A lone phenylalanine stands on a helix among the charged and small side chains of this site, on a DUF7344 domain-containing protein from Natronolimnobius. The binder is a nanobody, numbered sequentially along its chain, as is the target. All structures and binding outcomes here come from computation, and none from experiment.

The target's sequence is: MNNQYGSIEDLEQATLDESIDDVLRLLAQPYVRTTIRTLYSRPDTTVEQIAVVTAGSVAVTDDHITTKEEFDEIQLHLYHATLPRLERYGWIDFDYEADTVTETGIPDPIYAFLGVDMDE

The starting nanobody is: QVQLQESGGGLVQAGDSLRLSCAASGRTFSNWVMGWFRQAPGKEREFVAASLLINLVADSVKGRFTISRNNAKNTVYLQMNSLKPEDTAVYYCVADEDLSLSHVDDPDYLDYWGQGTQVTVSS

Predicted complex (target, then binder):
Amino acid sequence: MNNQYGSIEDLEQATLDESIDDVLRLLAQPYVRTTIRTLYSRPDTTVEQIAVVTAGSVAVTDDHITTKEEFDEIQLHLYHATLPRLERYGWIDFDYEADTVTETGIPDPIYAFLGVDMDE
Amino acid sequence: QVQLQESGGGLVQAGDSLRLSCAASGRTFSNWVMGWFRQAPGKEREFVAASLLINLVADSVKGRFTISRNNAKNTVYLQMNSLKPEDTAVYYCVADEDLSLSHVDDPDYLDYWGQGTQVTVSS
């Protein structure tokens, strides 16, 4: 049996360069979680594809109905906050000019903590 | 050759509902943007809704209009509830093969337009 949520000890071992408190604060952000989940399925993706997943996830109670303004606001938040922060952790490569995002170093325990099935 | 054929327009009273349909022909549309614009007399063409992997609507119709699509039938639908006189317009079905959702509200970026169907909402 594998731990469905992963353990904090596994996170600490995988993120030795960062405080566990900072990692947990990062993972508490919904846009961070949708970005990491998107990259698990598509390790080379675009800002728009991440925004689509994010819009679907945060609008689930409204039958996935998003306004154009809300979609644009998600993209701006990804461009200016979420993606630059993940890049500073060394977890992604964000090409600002090409609008591409590539997974480069997200530790497996991060994926396990978020409940992504690692044996796919 | 891509062709878009709208149906379902008409005259209704304020508060009524109406459903528009747009059948697309000529090829498979599963990866295309499909959607709706409208134009009231003397006004610019205005984005209403679009569907690709997710559905987007204009702020002005949030909570009243929904868009859906049936890829097996190459058809997109616009369900319009709680209609108001200001919804009176010609409604155009639109489609584009390569358009991202970022540009979907700019009519100059949409290559394919239907002939339009009139929706008139009386008070």
């Amino acid at each position: 049996m594998n731990n469905q949520y992963g353990s904090i000890e596994d996170l600490e071992q995988a993120t030795l360069d960062e405080s566990i408190d900072d990692v947990l604060r990062l993972l508490a952000q919904p846009y961070v979680r949708t970005t990491i989940r998107t990259l698990y399925s598509r390790p080379d993706t675009t800002v728009e594809q991440i925004a689509v997943v994010t819009a679907g996830s945060v609008a689930v109670t409204d039958d996935h109905i998003t306004t154009k303004e809300e979609f644009d606001e998600i993209q701006l938040h990804l461009y200016h906050a979420t993606l630059p922060r993940l890049e500073r952790y060394g977890w992604i490569d964000f090409d600002y000019e090409a609008d591409t995002v590539t997974e480069t170093g997200i530790p497996d325990p991060i994926y396990a903590f978020l409940g992504v099935d690692m044996d796919e | 050759q891509v062709q878009l054929q709208e149906s379902g327009g008409g005259l209704v009273q304020a508060g009524d509902s109406l459903r528009l349909s747009c059948a697309a022909s000529g090829r498979t549309f599963s990866n295309w943007v499909m959607g709706w614009f409208r134009q009231a007399p003397g006004k610019e063409r205005e984005f209403v809704a679009a569907s690709l992997l997710i559905n987007l609507v204009a702020d002005s119709v949030k909570g009243r209009f929904t868009i859906s699509r049936n890829n097996a039938k190459n058809t997109v639908y616009l369900q319009m509830n709680s209609l108001k006189p200001e919804d009176t317009a010609v409604y155009y079905c639109v489609a584009d093969e390569d358009l991202s959702l970022s540009h979907v509200d700019d009519p100059d970026y949409l290559d394919y337009w239907g002939q339009g169907t009139q929706v008139t909402v009386s008070s």

At the start, the binder's I54 and L56 in CDR2 and L101 in CDR3 gather around that phenylalanine, target F71. Each candidate is made from the running best and compared with it.

What happens when N55→T, D59→W and D105→A are made together?

The candidate is predicted to bind far more weakly, and the edits are dropped. In the starting design, binder N55 grazes target T66, binder D59 hydrogen-bonds to target T67, and binder D105 forms a salt bridge with target K68. Tryptophan and alanine cannot stand in for those carboxylates, which may be the cost, but the candidate has no reliable placement and no single edit can be blamed.

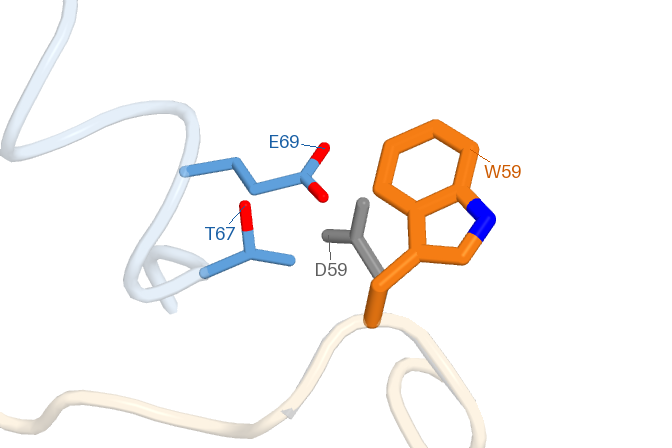
D59→W is overlaid on the earlier pose, with the old side chain in gray, the new one in orange, and target T67 and E69 in blue. These views use one predicted model apiece and draw its polar contacts as dashes; some don't hold up in repeat predictions, and the text doesn't count them.

How does I54→T fare in CDR2?

It is predicted to bind more weakly, so isoleucine stays. Binder I54 rests against target V52 and F71. The threonine's contacts are uncertain, but a smaller, more polar side chain probably covers this hydrophobic patch less well.

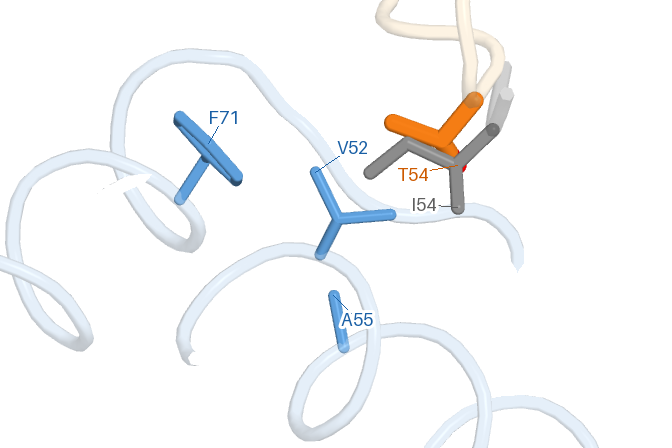
I54→T is shown with target V52, A55 and F71.

What does D105→E do in CDR3?

This candidate is predicted to bind far more weakly and is set aside. The aspartate lies against target K68 and pairs with its charge, while the glutamate version cannot be placed with confidence. Since glutamate keeps the charge and adds only a methylene, the reach of the side chain seems to matter.

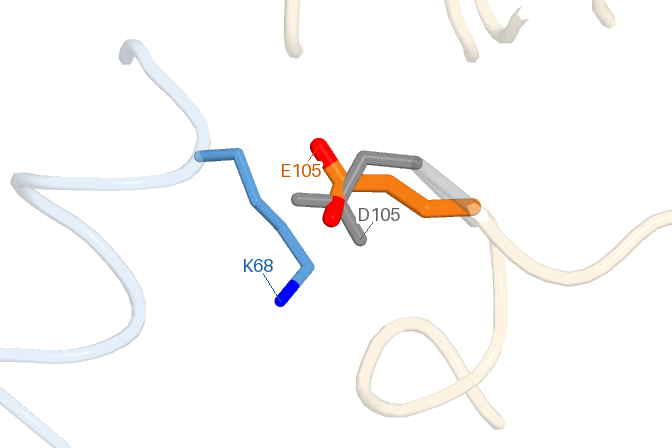
D105→E is shown with target K68.

What comes of L52→R in CDR2?

The nanobody is now predicted to bind more tightly, and this becomes the running best. The leucine has no consistent partner, whereas the long, positive arginine forms a salt bridge with target E48. Binder L101 also settles against E48, although binder S102 loses its hydrogen bond to target Q75. The new charge pair is the likeliest source of the gain.

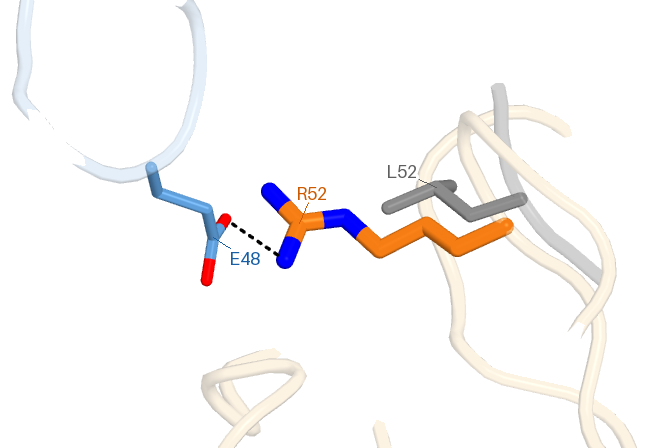
L52→R is shown with target E48.

How does N55→L compare?

Predicted binding is about the same, and the edit is not kept. The CDR2 asparagine only brushes target I65 and T66, while leucine leans on I65 and its backbone hydrogen-bonds to that of T66. These added contacts bring no clear benefit.

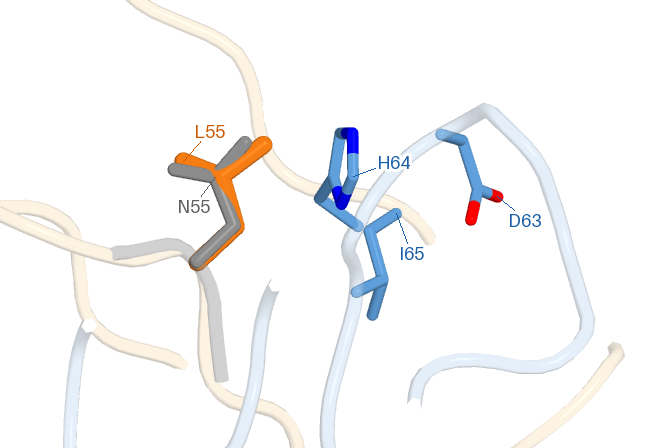
N55→L is shown with target D63, H64 and I65.

What about N55→E, L56→P and S100→K together?

The combination is predicted to bind far more weakly and is discarded. In the running best, binder N55 skims target I65 and T66, binder L56 sits against target T66 and F71, and binder S100 hydrogen-bonds to target E48. No dependable arrangement emerges after the edits. Proline could distort the CDR2 backbone, but its effect cannot be separated from the others.

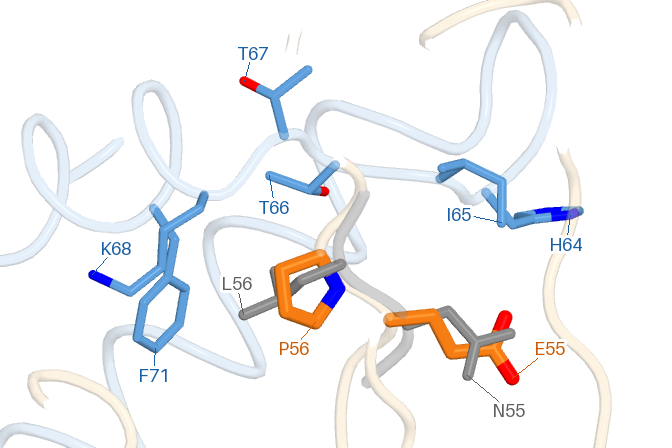
L56→P and N55→E are overlaid on the earlier pose, with target H64, I65, T66, T67, K68 and F71.

Where do L56→V, L101→R and S102→T lead?

They give a candidate predicted to bind far more weakly, and none is kept. Both binder leucines touch target F71, and the backbones of binder L101 and S102 hydrogen-bond to target E48 and K68, respectively. The new contacts are unresolved. Shortening one leucine and replacing the other with a charged residue plausibly breaks up the hydrophobic cluster, though the edits are tested only as a group.

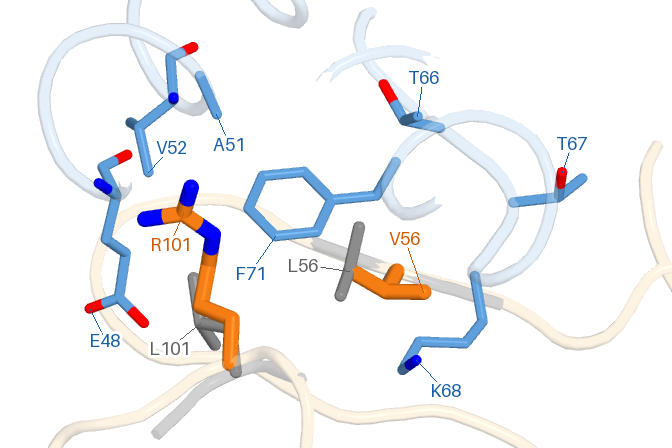
L101→R and L56→V are overlaid on the earlier pose, with target E48, A51, V52, T66, T67, K68 and F71.

What if each CDR takes an edit, with N31→G, L53→E and H103→F?

The result is predicted to bind far more weakly, so the running best stands. Of the original residues, only binder L53 has a steady contact, with target V52, and the candidate finds no convincing position on the target. The contacts do not identify a cause; altered loop shape is one possibility.

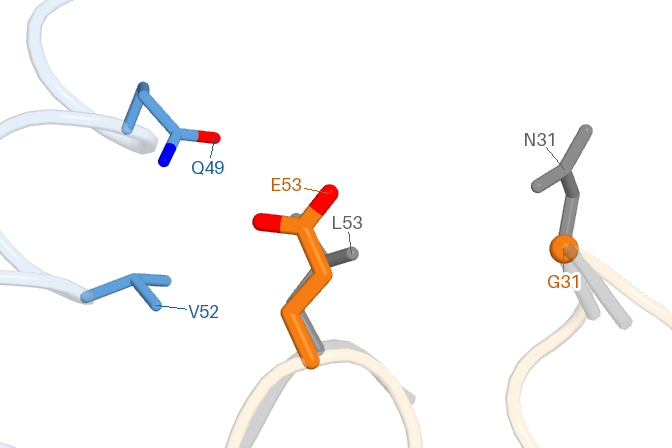
L53→E and N31→G are overlaid on the earlier pose, with target Q49 and V52.

How do N55→L, D59→N and S100→T work together?

They leave predicted binding essentially unchanged and are not carried forward. Binder L55 again meets target I65 and the backbone of target T66. Binder N59 removes a negative charge beside target E69 but hardly reaches that residue, and binder T100 lacks the serine's hydrogen bond to target E48. Gains and losses may cancel.

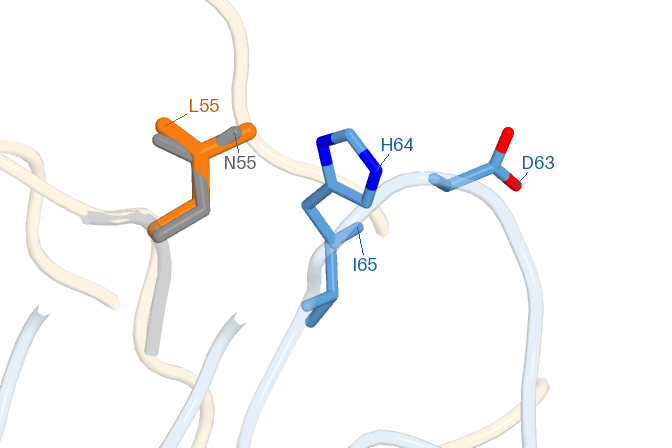
N55→L is shown with target D63, H64 and I65.

What follows from I54→L, S100→I and S102→I?

With these edits the nanobody is predicted to bind far more weakly, and they are dropped. Beforehand, binder I54 nestles against target V52 and A55, binder S100 hydrogen-bonds to target E48, and the backbone of binder S102 bonds to target K68. Afterward, the geometry is too uncertain to read. A changed shape at 54, a lost hydroxyl at 100 or crowding in CDR3 could each contribute.

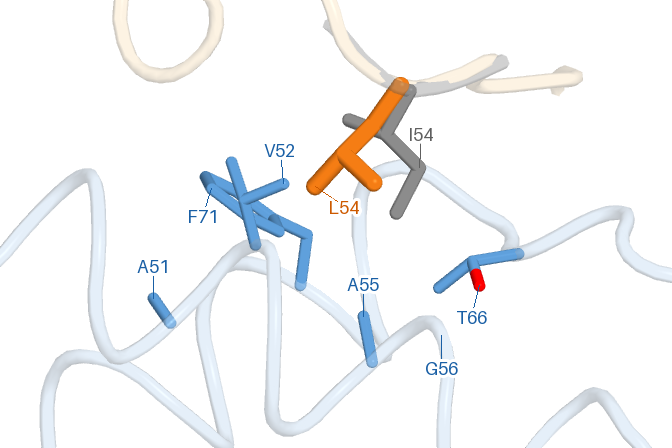
I54→L is overlaid on the earlier pose, with target A51, V52, A55, G56, T66 and F71.

What is the effect of D111→E?

Predicted binding stays level, and the aspartate is retained. Neither acid makes a lasting target contact from this part of CDR3, which probably explains why the substitution is tolerated here and costly at binder position 105.

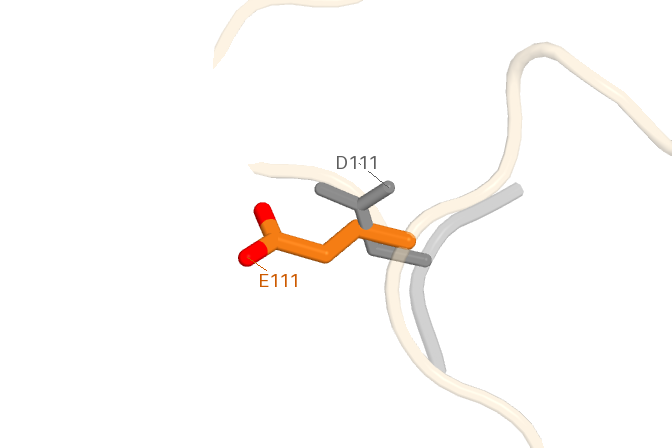
D111→E is shown with no target residue close enough to draw.

How does a candidate with F29→L, N55→L and D59→S fare?

It is predicted to bind more tightly, and all three edits enter the running best. Binder D59 holds a negative charge near target E69, and serine replaces that likely repulsion with a hydrogen bond. Binder L55 picks up target I65 and a backbone bond to target T66, while position 29 in CDR1 has no regular contact before or after. Since N55→L alone makes little difference, the serine is an appealing explanation, but no candidate isolates it.

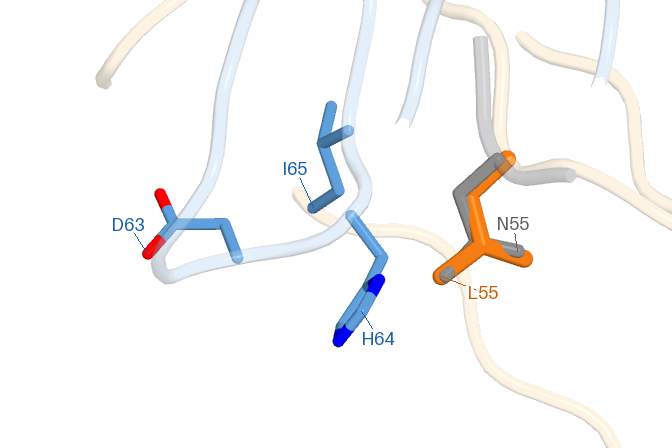
N55→L is shown with target D63, H64 and I65.

What happens with Y109→F?

The candidate is predicted to bind about as tightly as the running best, which keeps its tyrosine. Neither ring steadily engages the target from this CDR3 position, so the hydroxyl appears to add little.

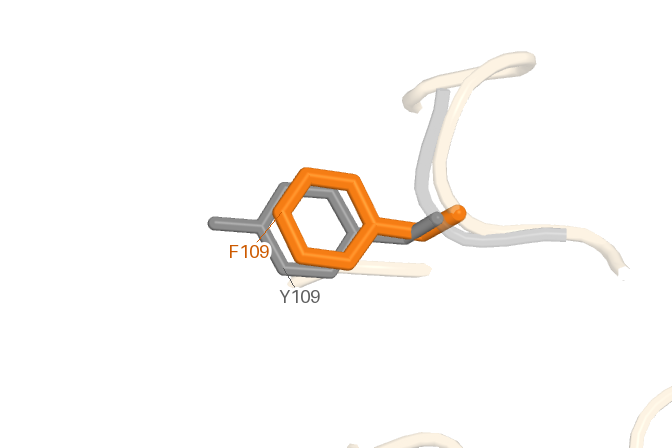
Y109→F is shown with no target residue near enough to include.

How about I54→Y?

This version is predicted to bind far more weakly and is rejected. Binder I54 fits against target V52 and F71, whereas tyrosine leaves the complex without a trustworthy arrangement. Taken with the threonine result, this suggests that the patch suits a medium-sized aliphatic side chain.

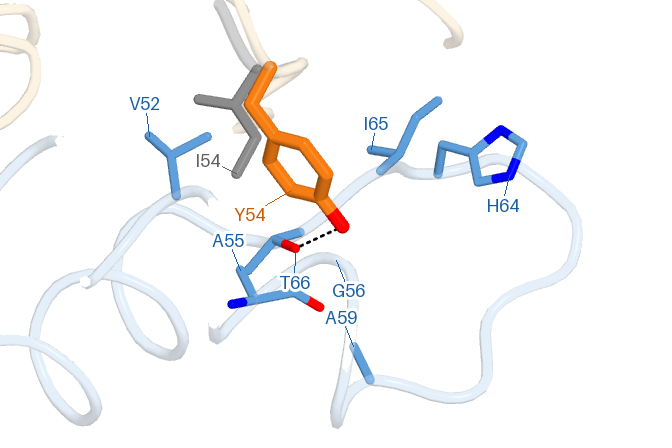
I54→Y is shown with target V52, A55, G56, A59, H64, I65 and T66.

What does S102→Y do?

It makes no appreciable difference to predicted binding, and serine remains. Either residue hydrogen-bonds to target K68 through the CDR3 backbone, which may be why a much larger side chain is accepted.

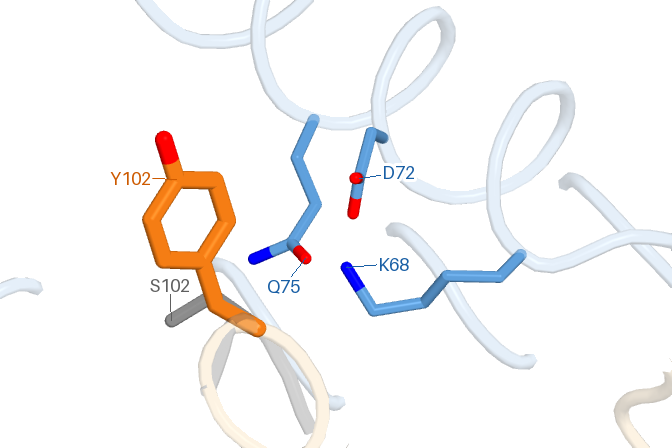
S102→Y is shown with target K68, D72 and Q75.

How does L56→F compare with the running best?

It is predicted to bind more weakly, so leucine stays. Both side chains lie against target T66 and F71. With phenylalanine, binder L53 gains contact with target V52, but binder V57 loses its contact with target T67 and its backbone hydrogen bond to target K68. The larger ring seems to nudge the neighboring backbone out of place.

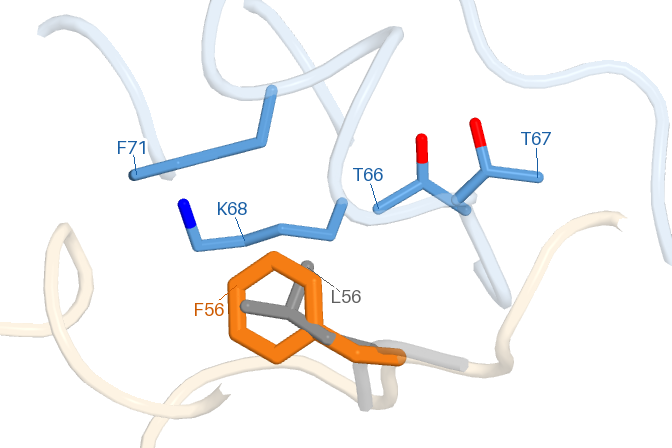
L56→F is shown with target T66, T67, K68 and F71.

What comes of L53→D?

The edited nanobody is predicted to bind more tightly and becomes the running best. The CDR2 leucine only grazes target Q49 and V52, while aspartate sits against V52; meanwhile, binder L55 loses its backbone bond to target T66. These contacts do not readily explain the gain. The result does caution against blaming negative charge alone for the earlier loss involving L53→E.

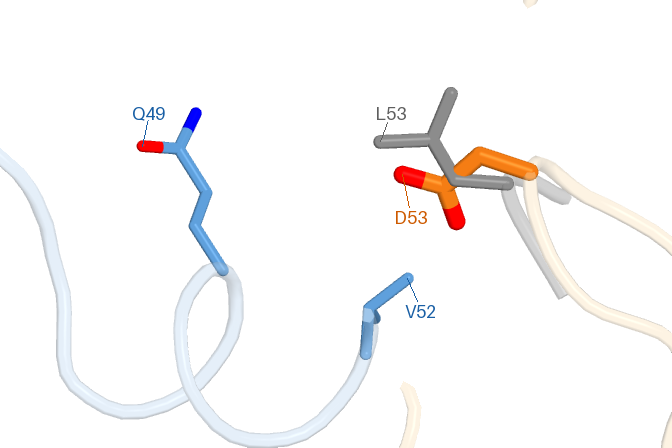
L53→D is shown with target Q49 and V52.

What is the effect of V57→T?

Predicted binding holds about steady, and the edit is not adopted. The similarly shaped threonine keeps valine's contact with target I65 and its backbone hydrogen bonds to target T66 and K68, though it no longer rests on target T67. The backbone pairing is probably this position's main contribution.

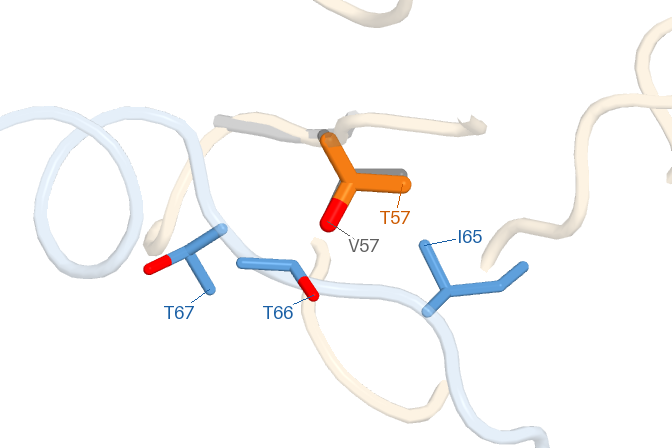
V57→T is shown with target I65, T66 and T67.

Which design comes out best overall?

It carries F29→L, L52→R, L53→D, N55→L and D59→S. It is predicted to bind far more tightly than the start, with moderate confidence in the modelled interface.

Its sequence is: QVQLQESGGGLVQAGDSLRLSCAASGRTLSNWVMGWFRQAPGKEREFVAASRDILLVASSVKGRFTISRNNAKNTVYLQMNSLKPEDTAVYYCVADEDLSLSHVDDPDYLDYWGQGTQVTVSS

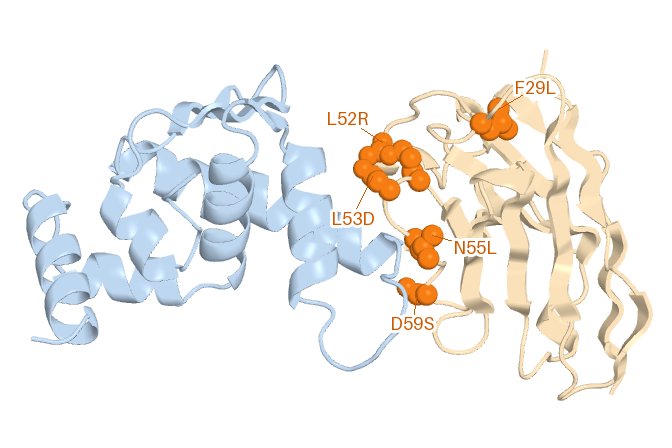
The final complex shows the target in pale blue and the binder in pale orange, with side chains that differ from the start as orange spheres.

What does this target want from a binder?

The predictions favor an aliphatic core, with binder I54, L56 and L101 around target F71 and the backbone of binder V57 paired with target T66 and K68. Around that core they favor complementary charges: binder R52 with target E48, binder K62 with target E70, and binder D105 with target K68. Small hydroxyl side chains complete the rim, binder S59 bonding to target E69 and binder S100 to target E48, although neither is tested alone. At binder position 53, aspartate is preferred to leucine for reasons that remain unclear.

They argue against threonine or tyrosine at binder position 54, phenylalanine at 56 and a longer acid at 105. Proline at 56 and arginine at 101 are also suspect, but only on the evidence of combined edits. Overall, the predictions favor preserving the shape of the hydrophobic core while giving the target's nearby glutamates a positive charge or a hydrogen-bond donor to pair with.